Client: How does a nanobody cover a surface where exposed hydrophobic side chains lie among charges of both signs? My target is a response regulator receiver protein from Pirellulaceae.

Target: MTNRLTIAVIDNDESIRTALRRLLQASGYSVTTFASAEAFLQETVADGPDCLLLDMRLGGTTGLQLQQILLNADRSIPTVFLTSQQDHLSRQSAMQAGAFDVLRKPIDAEILLDSIHHALNHT

Starting nanobody: EVQLLESGGGLVQPGGSLRLSCAASGRTFNIRLMAWFRQAPGKERELVSEIWINGDIYYADSVKGRFTISRDNSKNTLYLQMNSLKPEDTAVYYCNAYVWEDRTTKGYWGQGTLVTVSS

The two are predicted to dock like this:
Amino acid sequence: MTNRLTIAVIDNDESIRTALRRLLQASGYSVTTFASAEAFLQETVADGPDCLLLDMRLGGTTGLQLQQILLNADRSIPTVFLTSQQDHLSRQSAMQAGAFDVLRKPIDAEILLDSIHHALNHT
Amino acid sequence: EVQLLESGGGLVQPGGSLRLSCAASGRTFNIRLMAWFRQAPGKERELVSEIWINGDIYYADSVKGRFTISRDNSKNTLYLQMNSLKPEDTAVYYCNAYVWEDRTTKGYWGQGTLVTVSS
């Protein structure tokens, strides 16, 4: 039985979700997208995603808050944060929250896919 | 776990140079980010510079053009070349690393090395 690895994308921008879905599906991943952290948290699945692409700036529950929620529930997921170029303090905070990587927008496809590959293959 | 050991601090005249080193040992395979922080007397610790595994580098405005961060991955050693030093650069300099382990990122700190810039 062949299982594709699943990437969840959380970003409030529909065009970003659509672009990332297309890129990641073309690269062989199963992809789910969510407009908010709340929408992600409401989905109850036995097997969560293998990697999370998480916008730092979400309305309502922020990306950092979502990471803390997952950590407190013992549900840590390898996470790559997506952030603006001017957020160096936010990049440090994301790493303190346990993120695998923090990438600046606009997102370079080769850099993103490489980060996801390493997040999924490091033990 | 990772251990960080800073060296290279000391007393230097204004305008002088120092090179700090931070040797990482232990389970260093998955170091994702290394950084230099500093803490001057009576002040909060501040980020000086950082270097990410993908090569991205950041410098605080106060050190841009004077300090250069670099990393030797084969030796797991972080460097900070400090040129044109000013009295305002006097501080304890700390090495920091974030390491991917056990499906999360854990942060580690060194004990610090003192840099004093004084005439």

Consultant: It has to bury the greasy groups while leaving the charges either hydrated or paired. All structures and binding outcomes here are computed predictions, not measurements. Numbering runs sequentially along each chain, with no antibody scheme.

Initially, the binder's Leu33, Trp52 and Tyr98 surround target Met95, while its Arg32 and Asp56 pair with target Asp101 and Arg91, respectively. The best design so far serves as the parent for each mutant.

Client: What does Arg32Trp + Tyr98Arg do to the nanobody?

Consultant: Predicted binding is greatly reduced. In the parent, Arg32 in CDR1 makes its salt bridge, and Tyr98 in CDR3 lies against target Met95 and Gln96. The mutant cannot be placed reliably, and either substitution could be responsible.

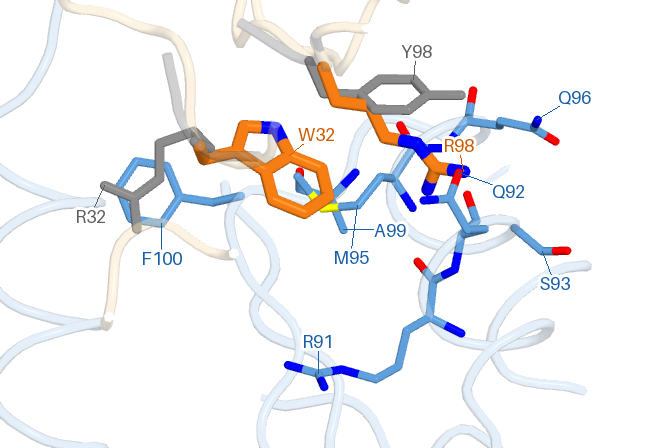
Arg32Trp + Tyr98Arg on the parent's pose near target Met95 and Phe100, with old side chains gray, new ones orange and target residues blue. Dashes in these pictures mark polar contacts in a single prediction; some don't hold up in repeat predictions, and the text doesn't count them.

Client: And Tyr58Ser + Thr105Val?

Consultant: It comes out far behind in the prediction, with no dependable placement. The parent's Tyr58 touches target His88, and its Thr105 hydrogen-bonds to the backbone of target Ala99. Valine lacks the hydroxyl for that bond, which may contribute.

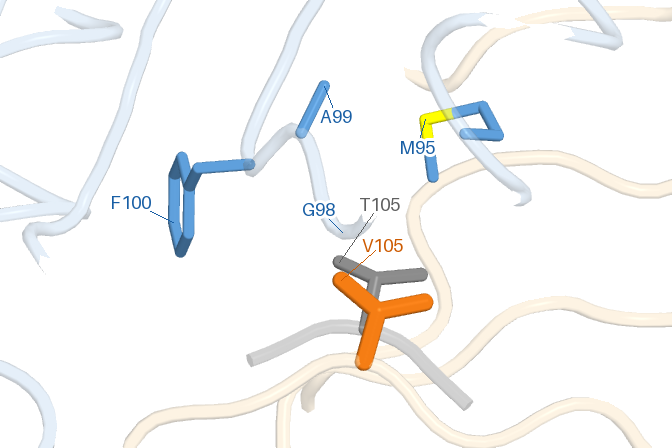
Thr105Val beside target Gly98, Ala99 and Phe100.

Client: What about Trp52Asp?

Consultant: The modelled interface improves, making this the parent. In CDR2, tryptophan's packing against target Arg91, Met95 and Val102 gives way to a salt bridge with Arg91, which seems to favor a countercharge. The binder also shifts: its Asp56 leaves target Arg91 and rests against target Arg104, and its Trp100 hydrogen-bonds to the backbone of target Phe100.

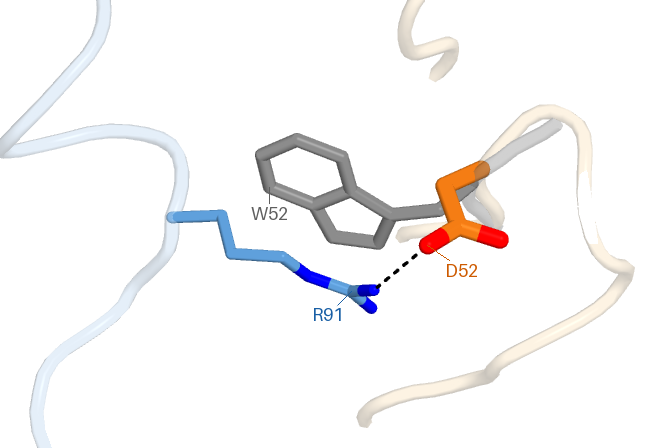
Trp52Asp beside target Arg91, with the old binder laid onto the new pose.

Client: Tyr58Ser by itself?

Consultant: Predicted binding is improved, and the substitution stays. Tyrosine only grazes target Arg91, whereas the smaller serine hydrogen-bonds to target Arg91 and Arg104. Binder Asp56 also regains its bridge to Arg91. This casts suspicion on Thr105Val in the earlier pair, although the parent differs.

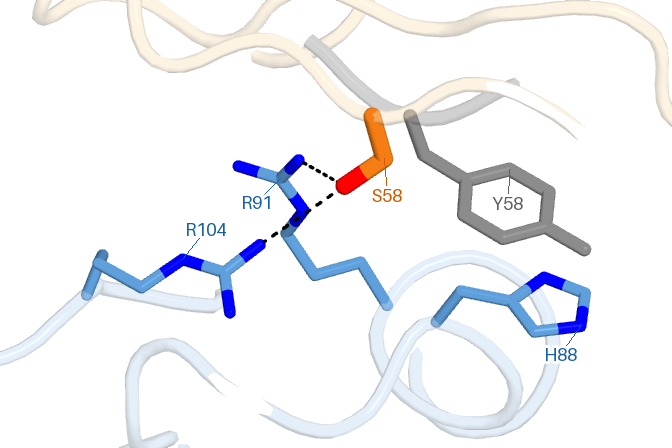
Tyr58Ser with target His88, Arg91 and Arg104.

Client: How does Asn96Ile + Tyr98Asp fare?

Consultant: The modelled interface deteriorates sharply, leaving no trustworthy pose. The parent's Asn96 hardly reaches target Gln92, but its Tyr98 covers target Met95. A short carboxylate is probably a poor partner for methionine, though the pair cannot isolate that effect.

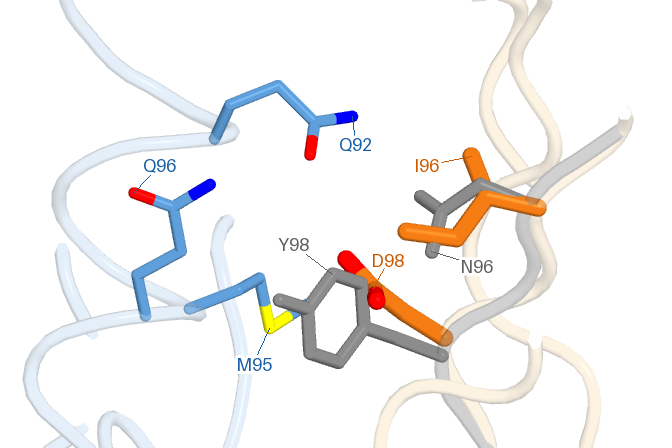
Asn96Ile + Tyr98Asp on the parent's pose, near target Gln92, Met95 and Gln96.

Client: Tyr98Leu + Trp100Met?

Consultant: This mutant falls far behind in the prediction, and its placement is uncertain. It removes two CDR3 aromatics, one on target Met95 and the other across target Phe100, Asp101, Ser115 and His118. Hydrophobicity alone may not replace their broad, flat faces.

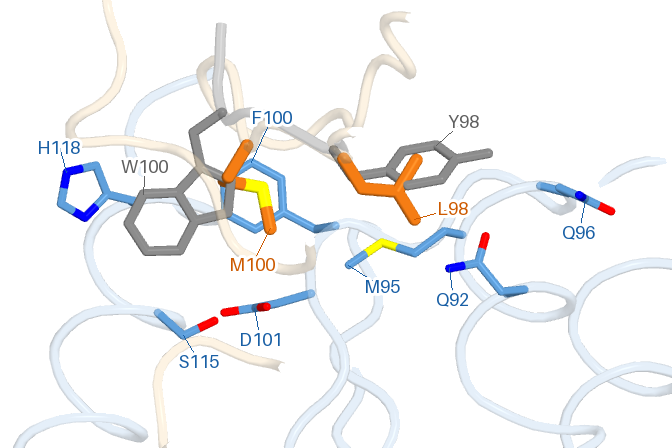
Tyr98Leu + Trp100Met on the parent's pose, near target Met95, Phe100 and His118.

Client: What happens with Arg32Ser + Asp52Glu?

Consultant: Predicted binding drops steeply. Binder Ser32 cannot keep arginine's salt bridge to target Asp101. Binder Glu52 still pairs with target Arg91, but the longer chain brings its negative charge close to that same Asp101. Lost attraction and new repulsion plausibly combine.

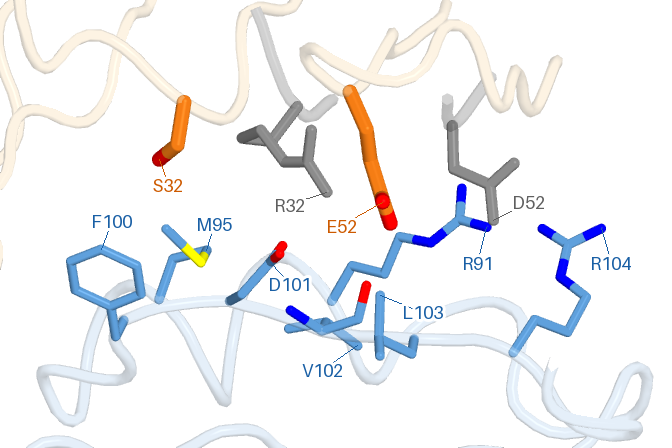
Arg32Ser + Asp52Glu with target Arg91, Phe100 and Asp101.

Client: And Tyr98Thr + Arg103Ser?

Consultant: The modelled interface deteriorates badly. Threonine still touches target Met95, but serine loses arginine's packing and backbone hydrogen bond at target His122. Binder Ser58 and Trp100 each lose a hydrogen bond too, so the cost may be spread across the site.

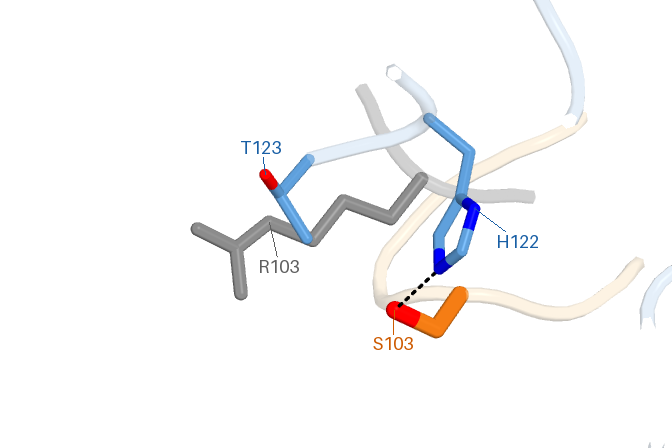
Arg103Ser beside target His122 and Thr123.

Client: Asp56Gly + Tyr98Asp?

Consultant: Predicted binding is much reduced, and no convincing pose emerges. Glycine removes the carboxylate bridging target Arg91 and Arg104, while aspartate again replaces the ring on target Met95. Either loss could matter.

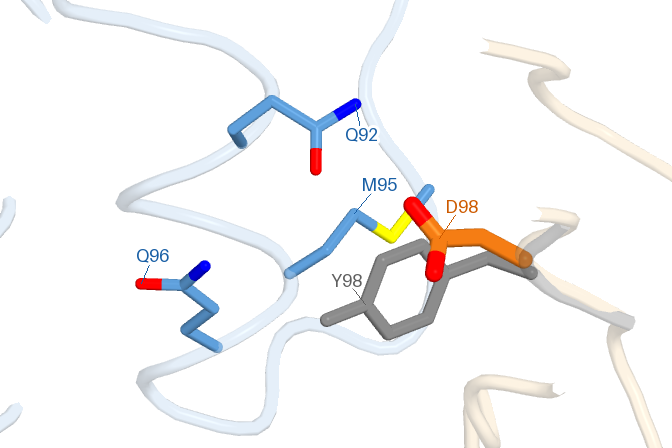
Tyr98Asp on the parent's pose, near target Gln92, Met95 and Gln96.

Client: What about Tyr98Trp + Thr105Ser?

Consultant: It comes out ahead in the prediction and becomes the parent. Tryptophan keeps the contact with target Met95, extends to Gln96 and hydrogen-bonds to Gln92. Serine preserves threonine's bond to the backbone of target Phe100, touches Met95 and makes a backbone-to-backbone bond with Ala99. A larger ring and a smaller hydroxyl-bearing residue may both help.

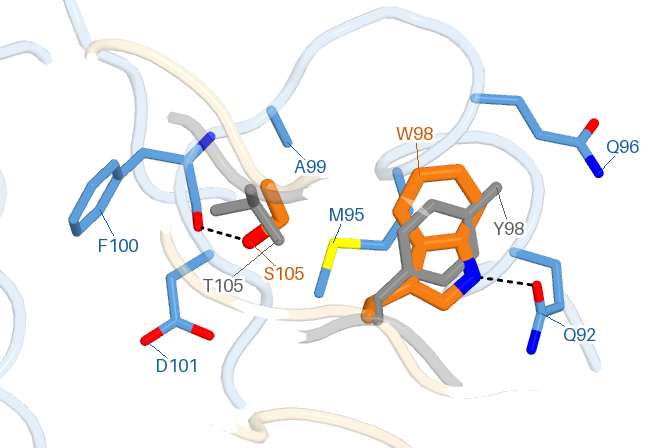
Tyr98Trp + Thr105Ser with target Gln92, Met95, Gln96 and Ala99.

Client: Leu33Gly?

Consultant: Predicted binding is severely reduced, with no reliable pose. Leucine in CDR1 sits against target Arg91 and Met95. Glycine probably leaves a gap there and may loosen the loop.

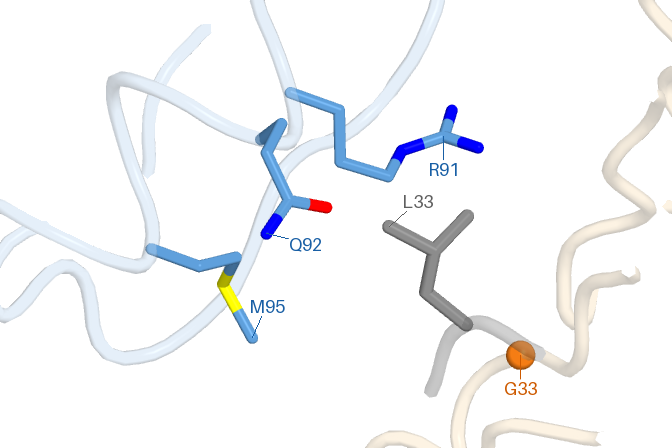
Leu33Gly near target Arg91, Gln92 and Met95.

Client: How about Trp98Leu + Asp102Gly?

Consultant: The prediction puts it far behind and cannot settle its position. The parent's Asp102 only brushes target Phe100 and His122, whereas its Trp98 engages target Gln92, Met95 and Gln96. Losing the ring looks the likelier cause, but glycine could also unsettle CDR3.

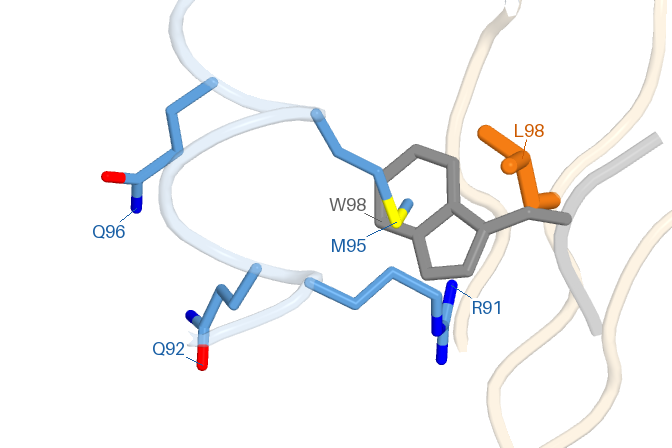
Trp98Leu with target Gln92, Met95 and Gln96.

Client: Trp100Met alone?

Consultant: The modelled interface deteriorates, so the parent stands. Methionine retains contact with target Phe100 and His118 but misses Asp101, Asp114 and Ser115. Tryptophan's breadth appears useful here.

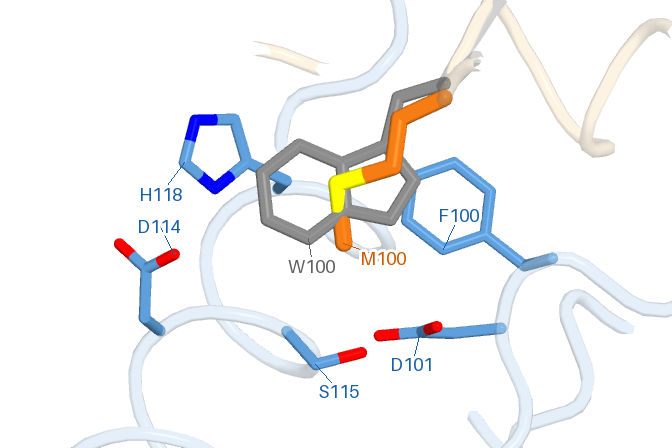
Trp100Met with target Phe100, Asp101, Asp114, Ser115 and His118.

Client: And Ile53Arg + Asn54His?

Consultant: Predicted binding is improved, and both carry forward. Histidine rests on target Ile111 as asparagine does, and adds a hydrogen bond to target Asp114. Isoleucine scarcely meets Ile111, and arginine finds no steady partner. Binder Trp100 also trades target Asp101 and Ser115 for Pro78 and Ala99. The new bond is a plausible reason, but neither substitution is tested alone.

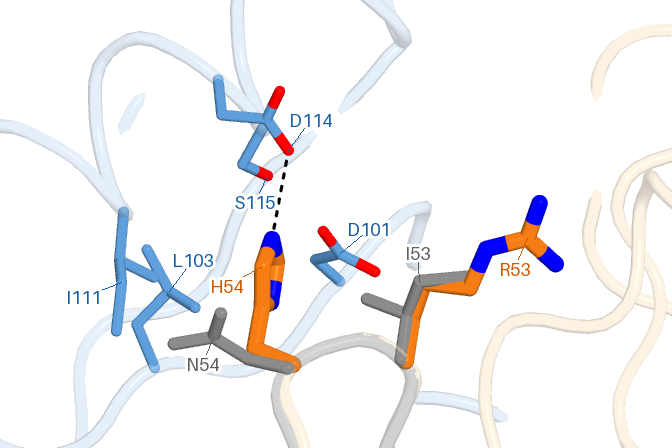
Ile53Arg + Asn54His near target Ile111 and Asp114, with the old binder laid onto the new pose.

Client: Asp56Tyr + Ser105Glu?

Consultant: That pair lands far behind in the prediction. Tyrosine lies against target Arg91 and Arg104 but forfeits both salt bridges. Glutamate stays against target Met95 and Gly98 but cannot donate serine's hydrogen bond to the Ala99 backbone. Packing apparently does not compensate for the lost polar pairing.

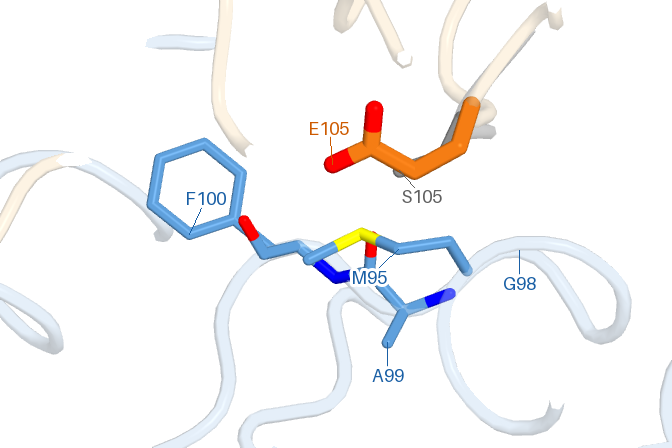
Ser105Glu beside target Met95, Gly98 and Ala99.

Client: What does His54Ser + Trp98Tyr do?

Consultant: Predicted binding is essentially unchanged, and the parent is kept. Hydrogen bonds to target Asp114 and Gln92 disappear, while packing against target Ile111, Met95 and Gln96 survives. Those bonds therefore seem dispensable, which cautions against crediting them for the earlier gains.

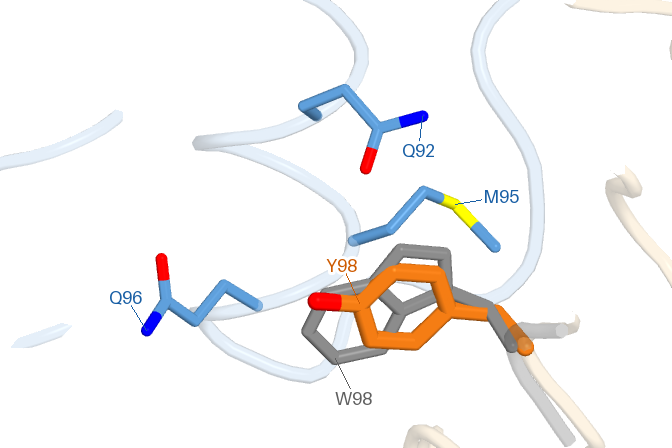
Trp98Tyr with target Gln92, Met95 and Gln96.

Client: Which design is best overall?

Consultant: The one carrying Trp52Asp + Ile53Arg + Asn54His + Tyr58Ser + Tyr98Trp + Thr105Ser. It is far ahead of the start in the prediction, with a confidently modelled interface.

Its sequence: EVQLLESGGGLVQPGGSLRLSCAASGRTFNIRLMAWFRQAPGKERELVSEIDRHGDISYADSVKGRFTISRDNSKNTLYLQMNSLKPEDTAVYYCNAWVWEDRTSKGYWGQGTLVTVSS

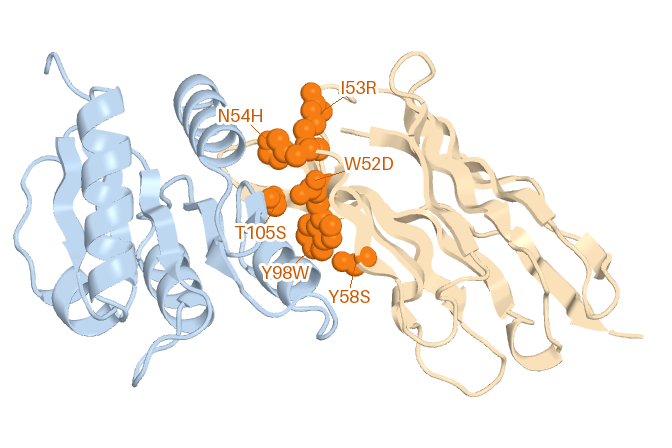
The final complex, with the target pale blue, the binder pale orange and side chains that differ from the start as orange spheres.

Client: So what does this target want from a binder?

Consultant: The predictions favor an acidic CDR2 beside a hydrophobic patch. Binder Glu50, Asp52 and Asp56 pair with target Arg91, with Asp56 also reaching target Arg104, while binder Arg32 answers target Asp101. Alongside those acids, serine is preferred to tyrosine at binder position 58, although its hydrogen bonds are not among the final contacts.

For packing, they favor binder Leu33 and an aromatic at 98, tryptophan or tyrosine, over target Met95, plus binder Trp100 against target Phe100. A small hydroxyl-bearing residue at binder position 105 suits the target backbone around Ala99.

Avoid stripping the side chain from binder position 33 or shrinking the one at 100. Non-aromatic residues at 98, lost charges at 32 or 56, and valine or glutamate at 105 also look unfavorable in the predictions, though that evidence comes only from paired substitutions.